# Editing a minibinder against chorismate lyase

The target is chorismate lyase from Aliikangiella.

Target sequence: MNPQILALLCDRGSLTGRFKQVMGATPRLTKLSQGMQFVSPLERRVLGIRPRQMALVREIKMGKGEQNWLFARTVVPLRTLTGVARRISMLNDTPIGKILFGRHGAARSSMHVELTLDYPRSVAQFDLPTDQLLWQRRSIFEFDSGPLMVREVFLPDCPIYES

Starting binder sequence: MEFRAEGEGMTFYRSEDPATGLYLAVTPDGVFLINGKRKTIDLIPESKAKFGPDSVIADLDGEKITFKRVQ

This is the structural model for those sequences.
């Protein structure tokens, strides 16, 4: 694996700067959706969300021109939406990194990267081939108020797939 | 999976048992376990890794695995 690609996948900071370094361009962030939703069994189990409880879900994409490089899904349990983490509900086109890595931010307690088919169903909006394996990064961030999950899917147009 | 000894501020180590397909990447952002067979990368706690001059011993779920620096 190319060391630059590995460095991008393992980066514990903001991906915007890393994309600029690796891809030669700063991506544009677009909010796709944000609101209260029921979440997946995996997300419920990992975050301690009861089946009948909704969570704040924020989905965004990053890319340039007609290319989509990254899809991100953030799941925030209701118990977490207080204190510093409450500001997440107020984001629009601002990267969540400003809250995660700010002065009173959160610790990343885990990071798992996998080449997988098991990514959020809303990724289907990007018209992917059936059985398209994609790199996905799943991180848990811990605020004093509780955890949240960020799932980042590297889309096929992302230059990391160019050999 | 092919790795160079160094790149992007990273140092690579390979499990002494090549059949495992396991590597470590030691980076400014932490220590990462790379499973080449499963195509996974996991951040591991730095307390679970003990560094020698050309090796790292990682405690992975109670099993100690020796990794040697990639030449």
């Amino acid at each position: 694996m190319n060391p630059q690609i590995l460095a991008l996948l393992c980066d514990r900071g903001s991906l915007t700067g890393r994309f600029k370094q690796v891809m030669g361009a700063t991506p544009r962030l677009t909010k796709l959706s944000q609101g209260m939703q029921f979440v997946s069994p995996l997300e419920r189990r990992v975050l301690g969300i009861r089946p009948r409880q909704m969570a704040l879900v924020r989905e965004i994409k990053m890319g340039k021109g007609e290319q989509n490089w990254l899809f991100a899904r953030t799941v925030v349990p209701l118990r977490t939406l207080t204190g510093v983490a409450r500001r997440i509900s107020m984001l629009n086109d601002t990267p969540i990194g400003k809250i995660l890595f700010g002065r009173h931010g959160a610790a990343r307690s885990s990071m798992h990267v996998e080449l997988t088919l098991d990514y959020p169903r809303s990724v289907a909006q990007f018209d992917l081939p059936t059985d398209q394996l994609l790199w996905q990064r799943r991180s848990i961030f811990e605020f004093d108020s509780g955890p949240l999950m960020v799932r980042e899917v590297f889309l096929p147009d992302c230059p990391i797939y160019e050999s | 999976m092919e790795f160079r000894a160094e790149g992007e501020g990273m140092t690579f180590y390979r499990s002494e048992d090549p059949a495992t397909g396991l590597y470590l990447a030691v980076t400014p952002d932490g220590v990462f376990l790379i499973n080449g067979k499963r195509k996974t990368i996991d951040l591991i706690p730095e307390s679970k890794a003990k560094f020698g001059p050309d090796s790292v011993i990682a405690d992975l779920d109670g099993e100690k695995i020796t990794f040697k620096r990639v030449q």

Every structure and binding outcome here comes from computation, and none from experiment.

## Binder glutamate 8 to alanine and glycine 30 to serine

Q: In predicted binding, is this variant an improvement or a regression over the starting design?

A: An improvement. Binder Glu8 lay against target Pro3, Gln4 and Ala7 and hydrogen-bonded to Gln4; alanine keeps only the Pro3 contact. Binder Ser30 adds a hydrogen bond to target Arg12, and binder Asp29 no longer sits near the like-charged target Asp11, though some nearby packing is lost. Better polar pairing may explain the gain, but neither edit is tested alone. Both carry forward into the baseline, the best design so far.

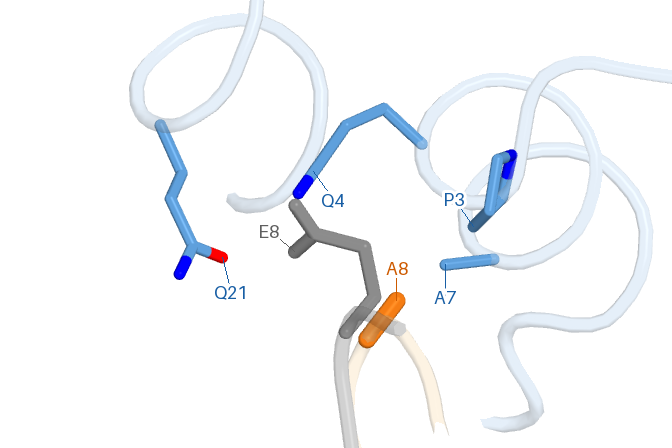
Binder glutamate 8 to alanine, with the old side chain gray, the new one orange, and target residues including Pro3, Gln4 and Ala7 blue. Throughout, dashed lines are the polar contacts of just the one model drawn; the text follows the consensus of the predictions, so the two can differ.

## Binder methionine 1 to alanine, phenylalanine 12 to tyrosine, phenylalanine 32 to proline and isoleucine 41 to phenylalanine

Q: How is predicted binding affected by these edits?

A: Very negatively, so the baseline stays. Binder Phe12, Phe32 and Ile41 together covered target Leu6, Cys10, Arg12 and Val113, and the variant has no reliable placement. Proline may disrupt its strand, or the ring at 41 may crowd the interface.

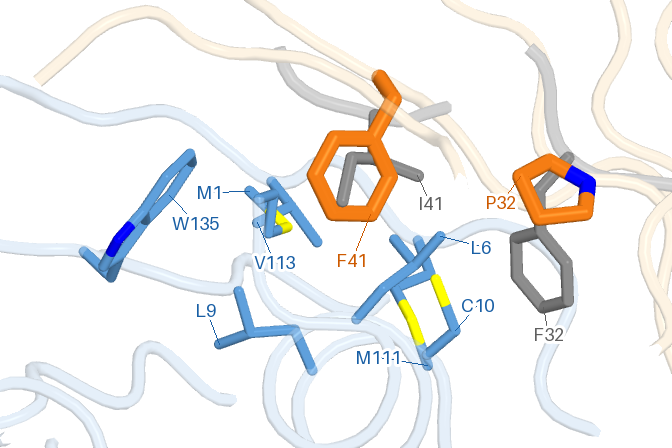
Binder isoleucine 41 to phenylalanine and phenylalanine 32 to proline, with target Leu6, Cys10, Met111 and Val113.

## Binder alanine 25 to methionine, threonine 40 to tryptophan, isoleucine 41 to leucine and leucine 43 to proline

Q: Is this variant predicted to bind more tightly than the baseline?

A: No, far less tightly, and the edits are dropped. In the baseline, binder Ile41 and Leu43 pair backbone to backbone with target Val113 and Met111. Proline lacks an amide hydrogen and could spoil that pairing, but without a trustworthy model of the variant, the cause stays open.

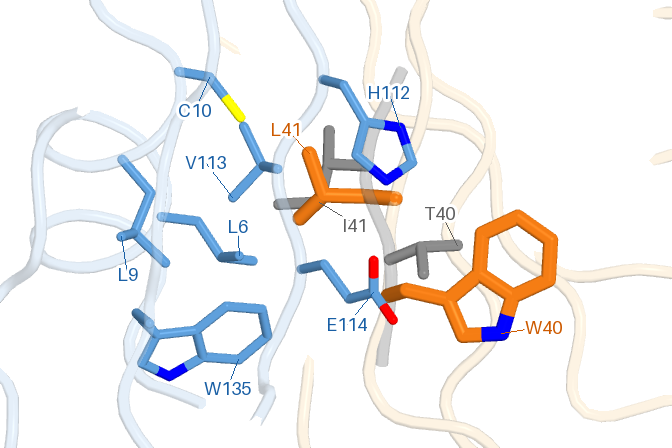
Binder isoleucine 41 to leucine and threonine 40 to tryptophan, with target Leu6, His112, Val113 and Glu114.

## Binder phenylalanine 3 to tyrosine

Q: What is the computed binding outcome of this edit?

A: No meaningful shift, and the baseline stands. Either ring in this binder loop only grazes target Leu6, so the added hydroxyl probably has little to act on.

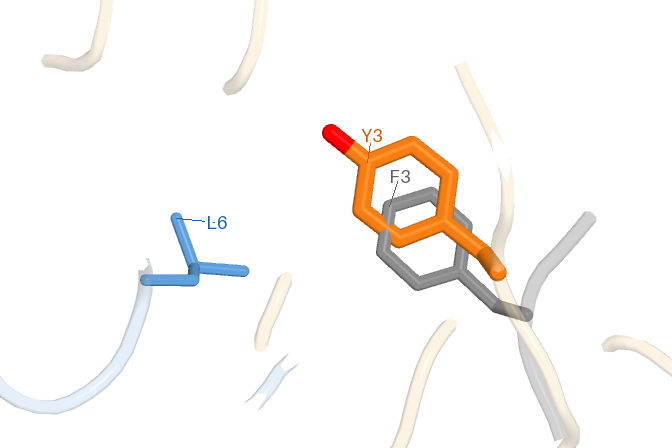
Binder phenylalanine 3 to tyrosine, with target Leu6.

## Binder methionine 10 to tyrosine and isoleucine 41 to lysine

Q: For modelled binding, is this pair an improvement or a regression?

A: A large regression, and neither edit is kept. Binder Met10 and Ile41 both rested on target Leu6 and Cys10. The variant cannot be placed with confidence, plausibly because lysine would bury a charge in that nonpolar patch.

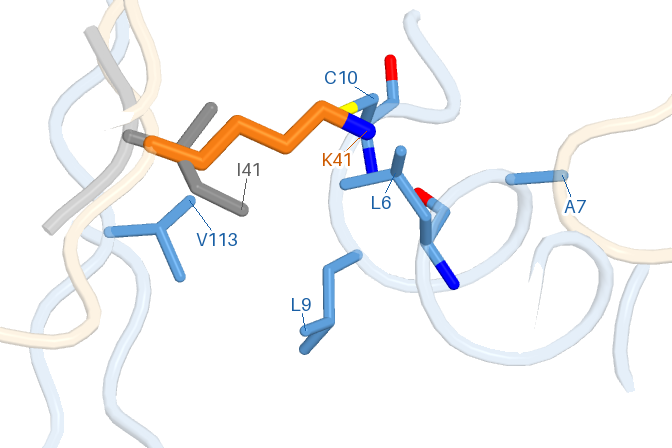
Binder isoleucine 41 to lysine, overlaid on the baseline's pose, with target Leu6, Cys10 and Val113.

## Binder methionine 10 to phenylalanine

Q: How does this edit affect expected binding?

A: Positively, and Phe10 joins the baseline. In this binder loop, methionine touched target Leu6, Ala7 and Cys10, whereas phenylalanine touches Leu6 and Ala7. The contacts alone do not explain the gain; perhaps a rigid ring settles against the target helix better than a flexible chain.

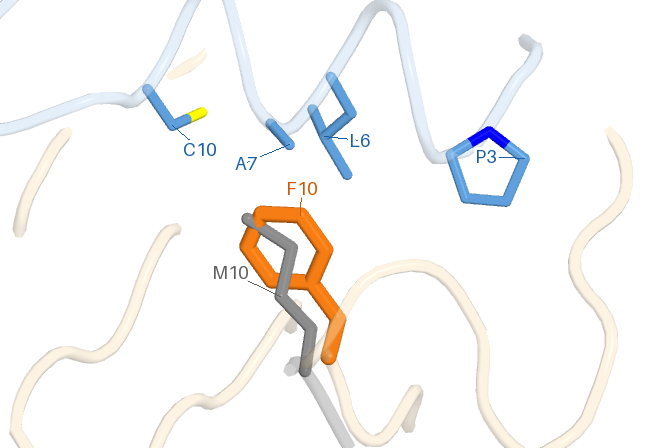
Binder methionine 10 to phenylalanine, with target Pro3, Leu6, Ala7 and Cys10.

## Binder glutamate 2 to methionine and alanine 25 to lysine

Q: Is this variant expected to hold the target more tightly than the baseline?

A: No, much less tightly, so it is set aside. Binder Glu2 and Ala25 only brushed target Met1 and Leu6, respectively, yet no dependable complex emerges. A long, charged side chain at binder position 25 may fit poorly beside the hydrophobic target Leu6.

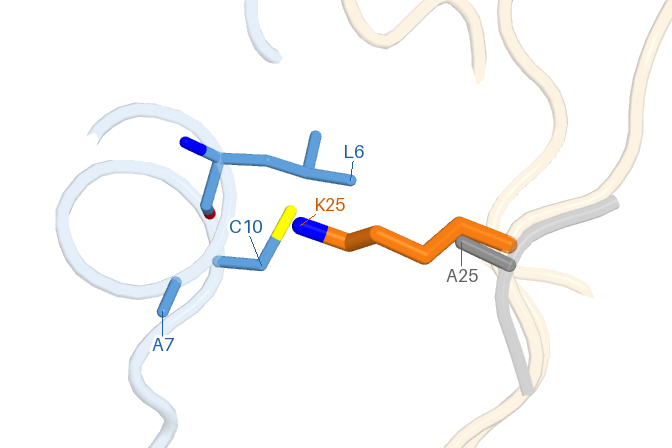
Binder alanine 25 to lysine, overlaid on the baseline's pose, with target Leu6, Ala7 and Cys10.

## Binder methionine 1 to glutamine, phenylalanine 3 to tyrosine, glycine 36 to glutamine and lysine 39 to asparagine

Q: What is the predicted binding outcome of these edits?

A: An improvement, and all four enter the baseline. Binder Asn39 retains lysine's backbone hydrogen bonding with target Leu115 and now also nestles against it. Binder Gln1 and Gln36 make no lasting contact, and Tyr3, neutral when tried alone, only skims target Met1. The packing at 39 may help, but its share is not isolated.

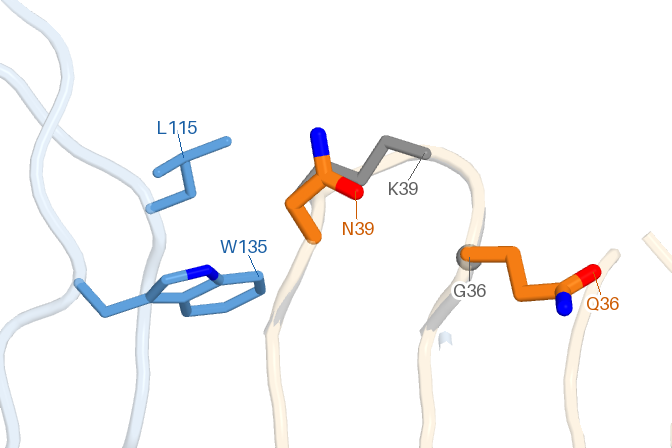
Binder lysine 39 to asparagine and glycine 36 to glutamine, with target Leu115 and Trp135.

## Binder phenylalanine 32 to isoleucine

Q: Is this edit an improvement or a regression in computed binding?

A: A regression, so phenylalanine stays. Binder Phe32 lay against target Cys10 and Arg12, but isoleucine reaches only Cys10. Binder Ser30 also loses its hydrogen bond to target Arg12, and binder Ile41 its contact with target Cys10. The flat ring probably supports the arginine in a way a shorter, branched side chain cannot.

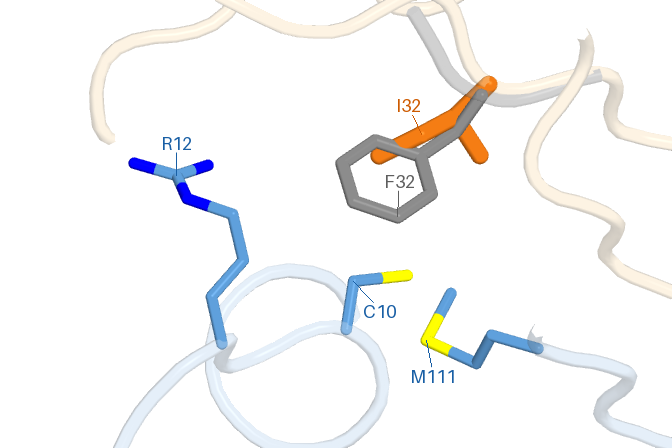
Binder phenylalanine 32 to isoleucine, with target Cys10, Arg12 and Met111.

## Binder phenylalanine 12 to leucine and isoleucine 41 to alanine

Q: How is modelled binding affected by this pair?

A: Negatively, by a wide margin, and the baseline is unchanged. Binder Leu12 gives up the ring's packing against target Pro3 and Leu6. Binder Ala41 still holds target Val113 but loses Met1, Leu6 and Cys10. The binder shifts, and its Ser30 no longer bonds to target Arg12. Together, the smaller side chains seem unable to brace the target helix.

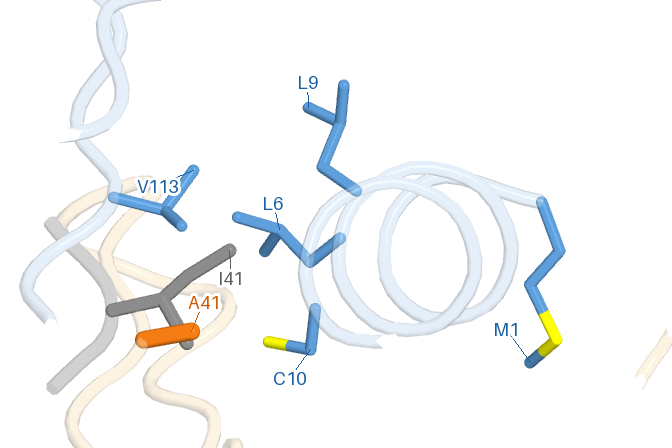
Binder isoleucine 41 to alanine, with target Met1, Leu6, Cys10 and Val113.

## Binder tyrosine 3 to phenylalanine, phenylalanine 12 to arginine, alanine 25 to methionine and leucine 43 to phenylalanine

Q: Is tighter binding predicted for this variant than for the baseline?

A: No, far weaker binding, and nothing carries forward. Binder Met25 gains target Leu6 and Cys10, and binder Phe43 preserves leucine's contacts. However, the binder's new Arg12 loses target Pro3 and Leu6, while binder Ala8 and Phe10 also lose helix contacts. Replacing a nonpolar ring with a charge is a plausible, though unisolated, cause.

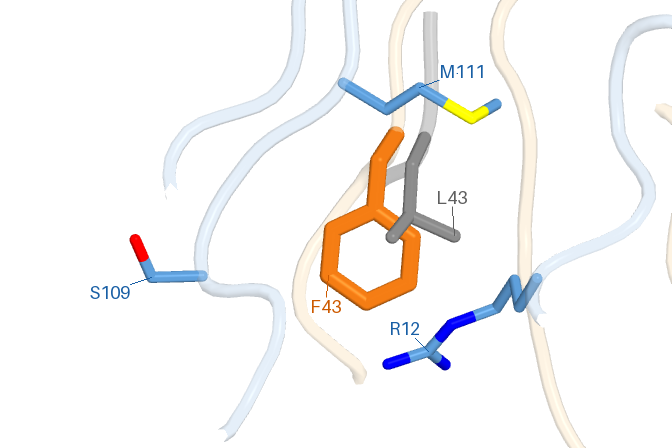
Binder leucine 43 to phenylalanine, with target Arg12, Ser109 and Met111.

## Binder tyrosine 3 to isoleucine and isoleucine 41 to valine

Q: What binding outcome is expected from these edits?

A: A reduction, so both are discarded. Binder Val41 keeps target Leu6, Cys10 and the backbone pairing with Val113, but stops packing against target Met1 and Val113. Binder position 3 loses only a faint touch on target Met1, which suggests that the missing methyl group at 41 matters more.

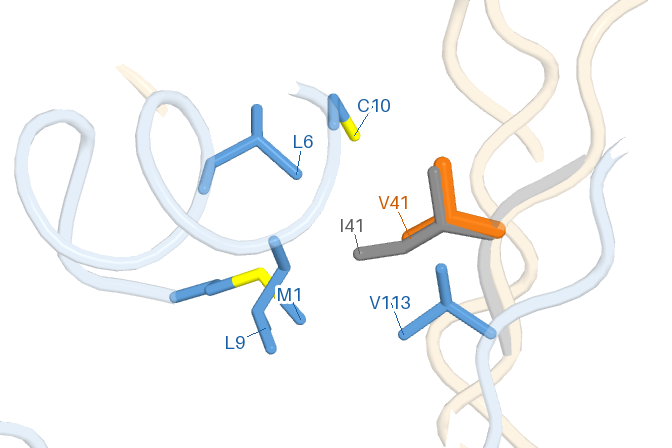
Binder isoleucine 41 to valine, with target Met1, Leu6, Cys10 and Val113.

## Binder phenylalanine 12 to lysine and asparagine 39 to aspartate

Q: In predicted binding, does this variant improve on the baseline or regress?

A: It regresses sharply and is not kept. Binder Asp39 meets target Leu115 just as asparagine did, but binder Lys12 lets go of target Pro3 and Leu6. Binder Ala8 also leaves the helix, and binder Ile41 trades target Leu6 for Leu9. This points toward the lost ring, although the new negative charge could contribute.

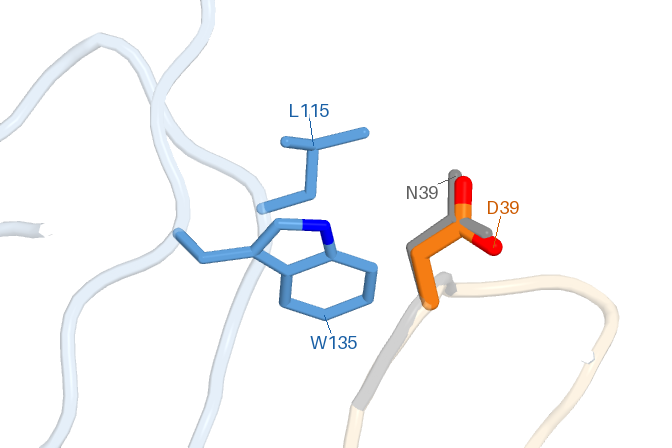
Binder asparagine 39 to aspartate, with target Leu115 and Trp135.

## Binder glycine 7 to glutamate and aspartate 54 to asparagine

Q: How is computed binding affected by these loop edits?

A: It isn't, really, so the baseline holds. Binder Glu7 leans on target Pro3, which glycine hardly reached, and binder position 54 remains out of contact. Target Pro3 also gains binder Tyr3 but loses binder Phe12, so the changes may cancel.

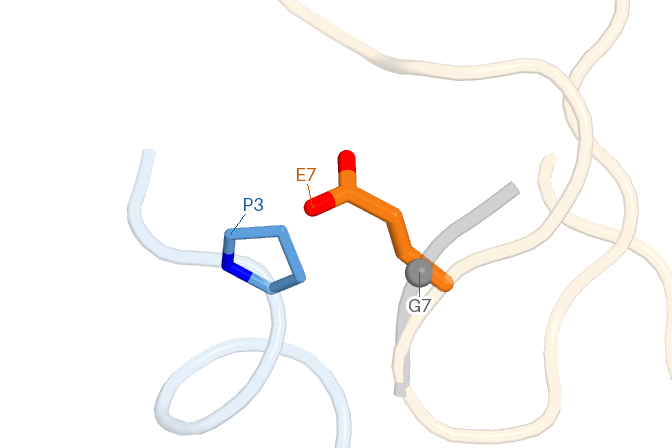
Binder glycine 7 to glutamate, with target Pro3.

## Binder asparagine 39 to tryptophan and isoleucine 41 to serine

Q: Is this variant modelled as binding more tightly than the baseline?

A: No, far less tightly, and it is dropped. Binder Trp39 adds contact with target Trp135. Binder Ser41 keeps its backbone pairing with target Val113 but loses all of isoleucine's packing. Extra contact at the edge apparently cannot make up for a small polar residue in the hydrophobic centre.

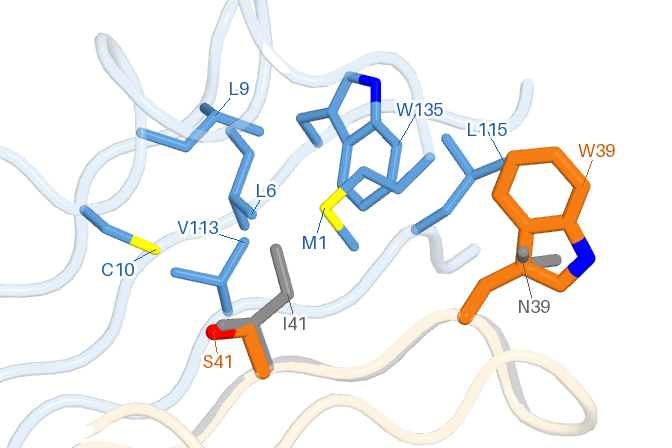
Binder isoleucine 41 to serine and asparagine 39 to tryptophan, with target Leu6, Val113, Leu115 and Trp135.

## Binder alanine 8 to methionine, phenylalanine 10 to tyrosine, isoleucine 41 to asparagine and leucine 43 to alanine

Q: What is the predicted binding outcome of this combination?

A: A large reduction, leaving the baseline in place. Binder Ala8 and Phe10 lined the target helix, Ile41 bridged it to target Val113, and binder Leu43 met target Arg12 and Met111. No convincing bound arrangement is found. Lost hydrophobic bulk at 41 and 43 is a reasonable guess at the cause.

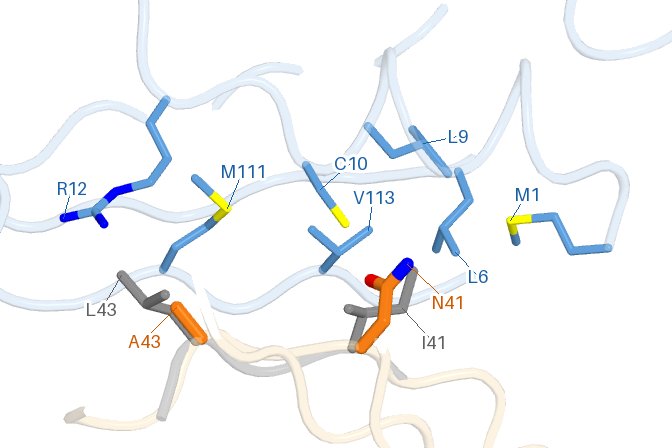
Binder isoleucine 41 to asparagine and leucine 43 to alanine, overlaid on the baseline's pose, with target Leu6, Cys10, Arg12, Met111 and Val113.

## The resulting design

The best design overall is predicted to bind far better than the start, with a confidently modelled interface. Its new residues are Gln1, Tyr3, Ala8, Phe10, Ser30, Gln36 and Asn39.

Final binder sequence: QEYRAEGAGFTFYRSEDPATGLYLAVTPDSVFLINQKRNTIDLIPESKAKFGPDSVIADLDGEKITFKRVQ

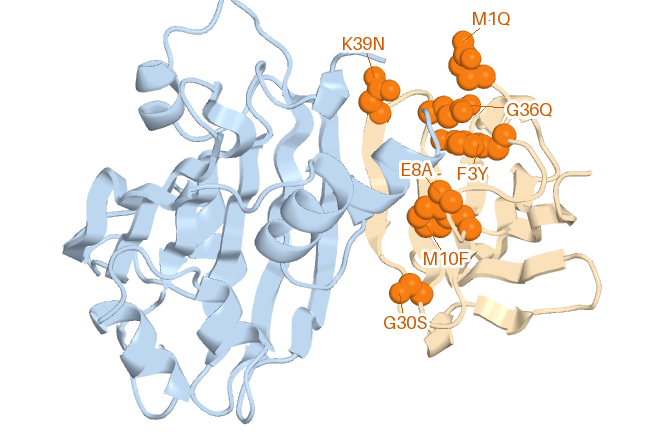
The whole final complex, with the target pale blue, the binder pale orange, and side chains that differ from the start as orange spheres.

## What this target wants from a binder

The predictions favor a binder strand whose positions 39, 41 and 43 pair backbone to backbone with target Leu115, Val113 and Met111. At its centre they favor binder Ile41, whose hydrophobic side chain spans target Leu6, Cys10 and Val113. Every variant replacing it fares worse, even with valine, though each also carries other edits.

Against the target helix, they favor nonpolar rings at binder positions 10 and 12, with only Phe10 supported by a lone edit. Around target Arg12, they favor binder Phe32 for packing and Ser30 for hydrogen bonding, although serine's benefit is not separated from that of binder Ala8.

The predictions argue against proline in the contacting strands, charge at binder positions 12, 25 or 41, and small or polar side chains at 41, all inferred from combined edits. Peripheral binder positions such as 3 and 7 appear more tolerant, but added contacts at the rim do not rescue a design that loses its hydrophobic centre.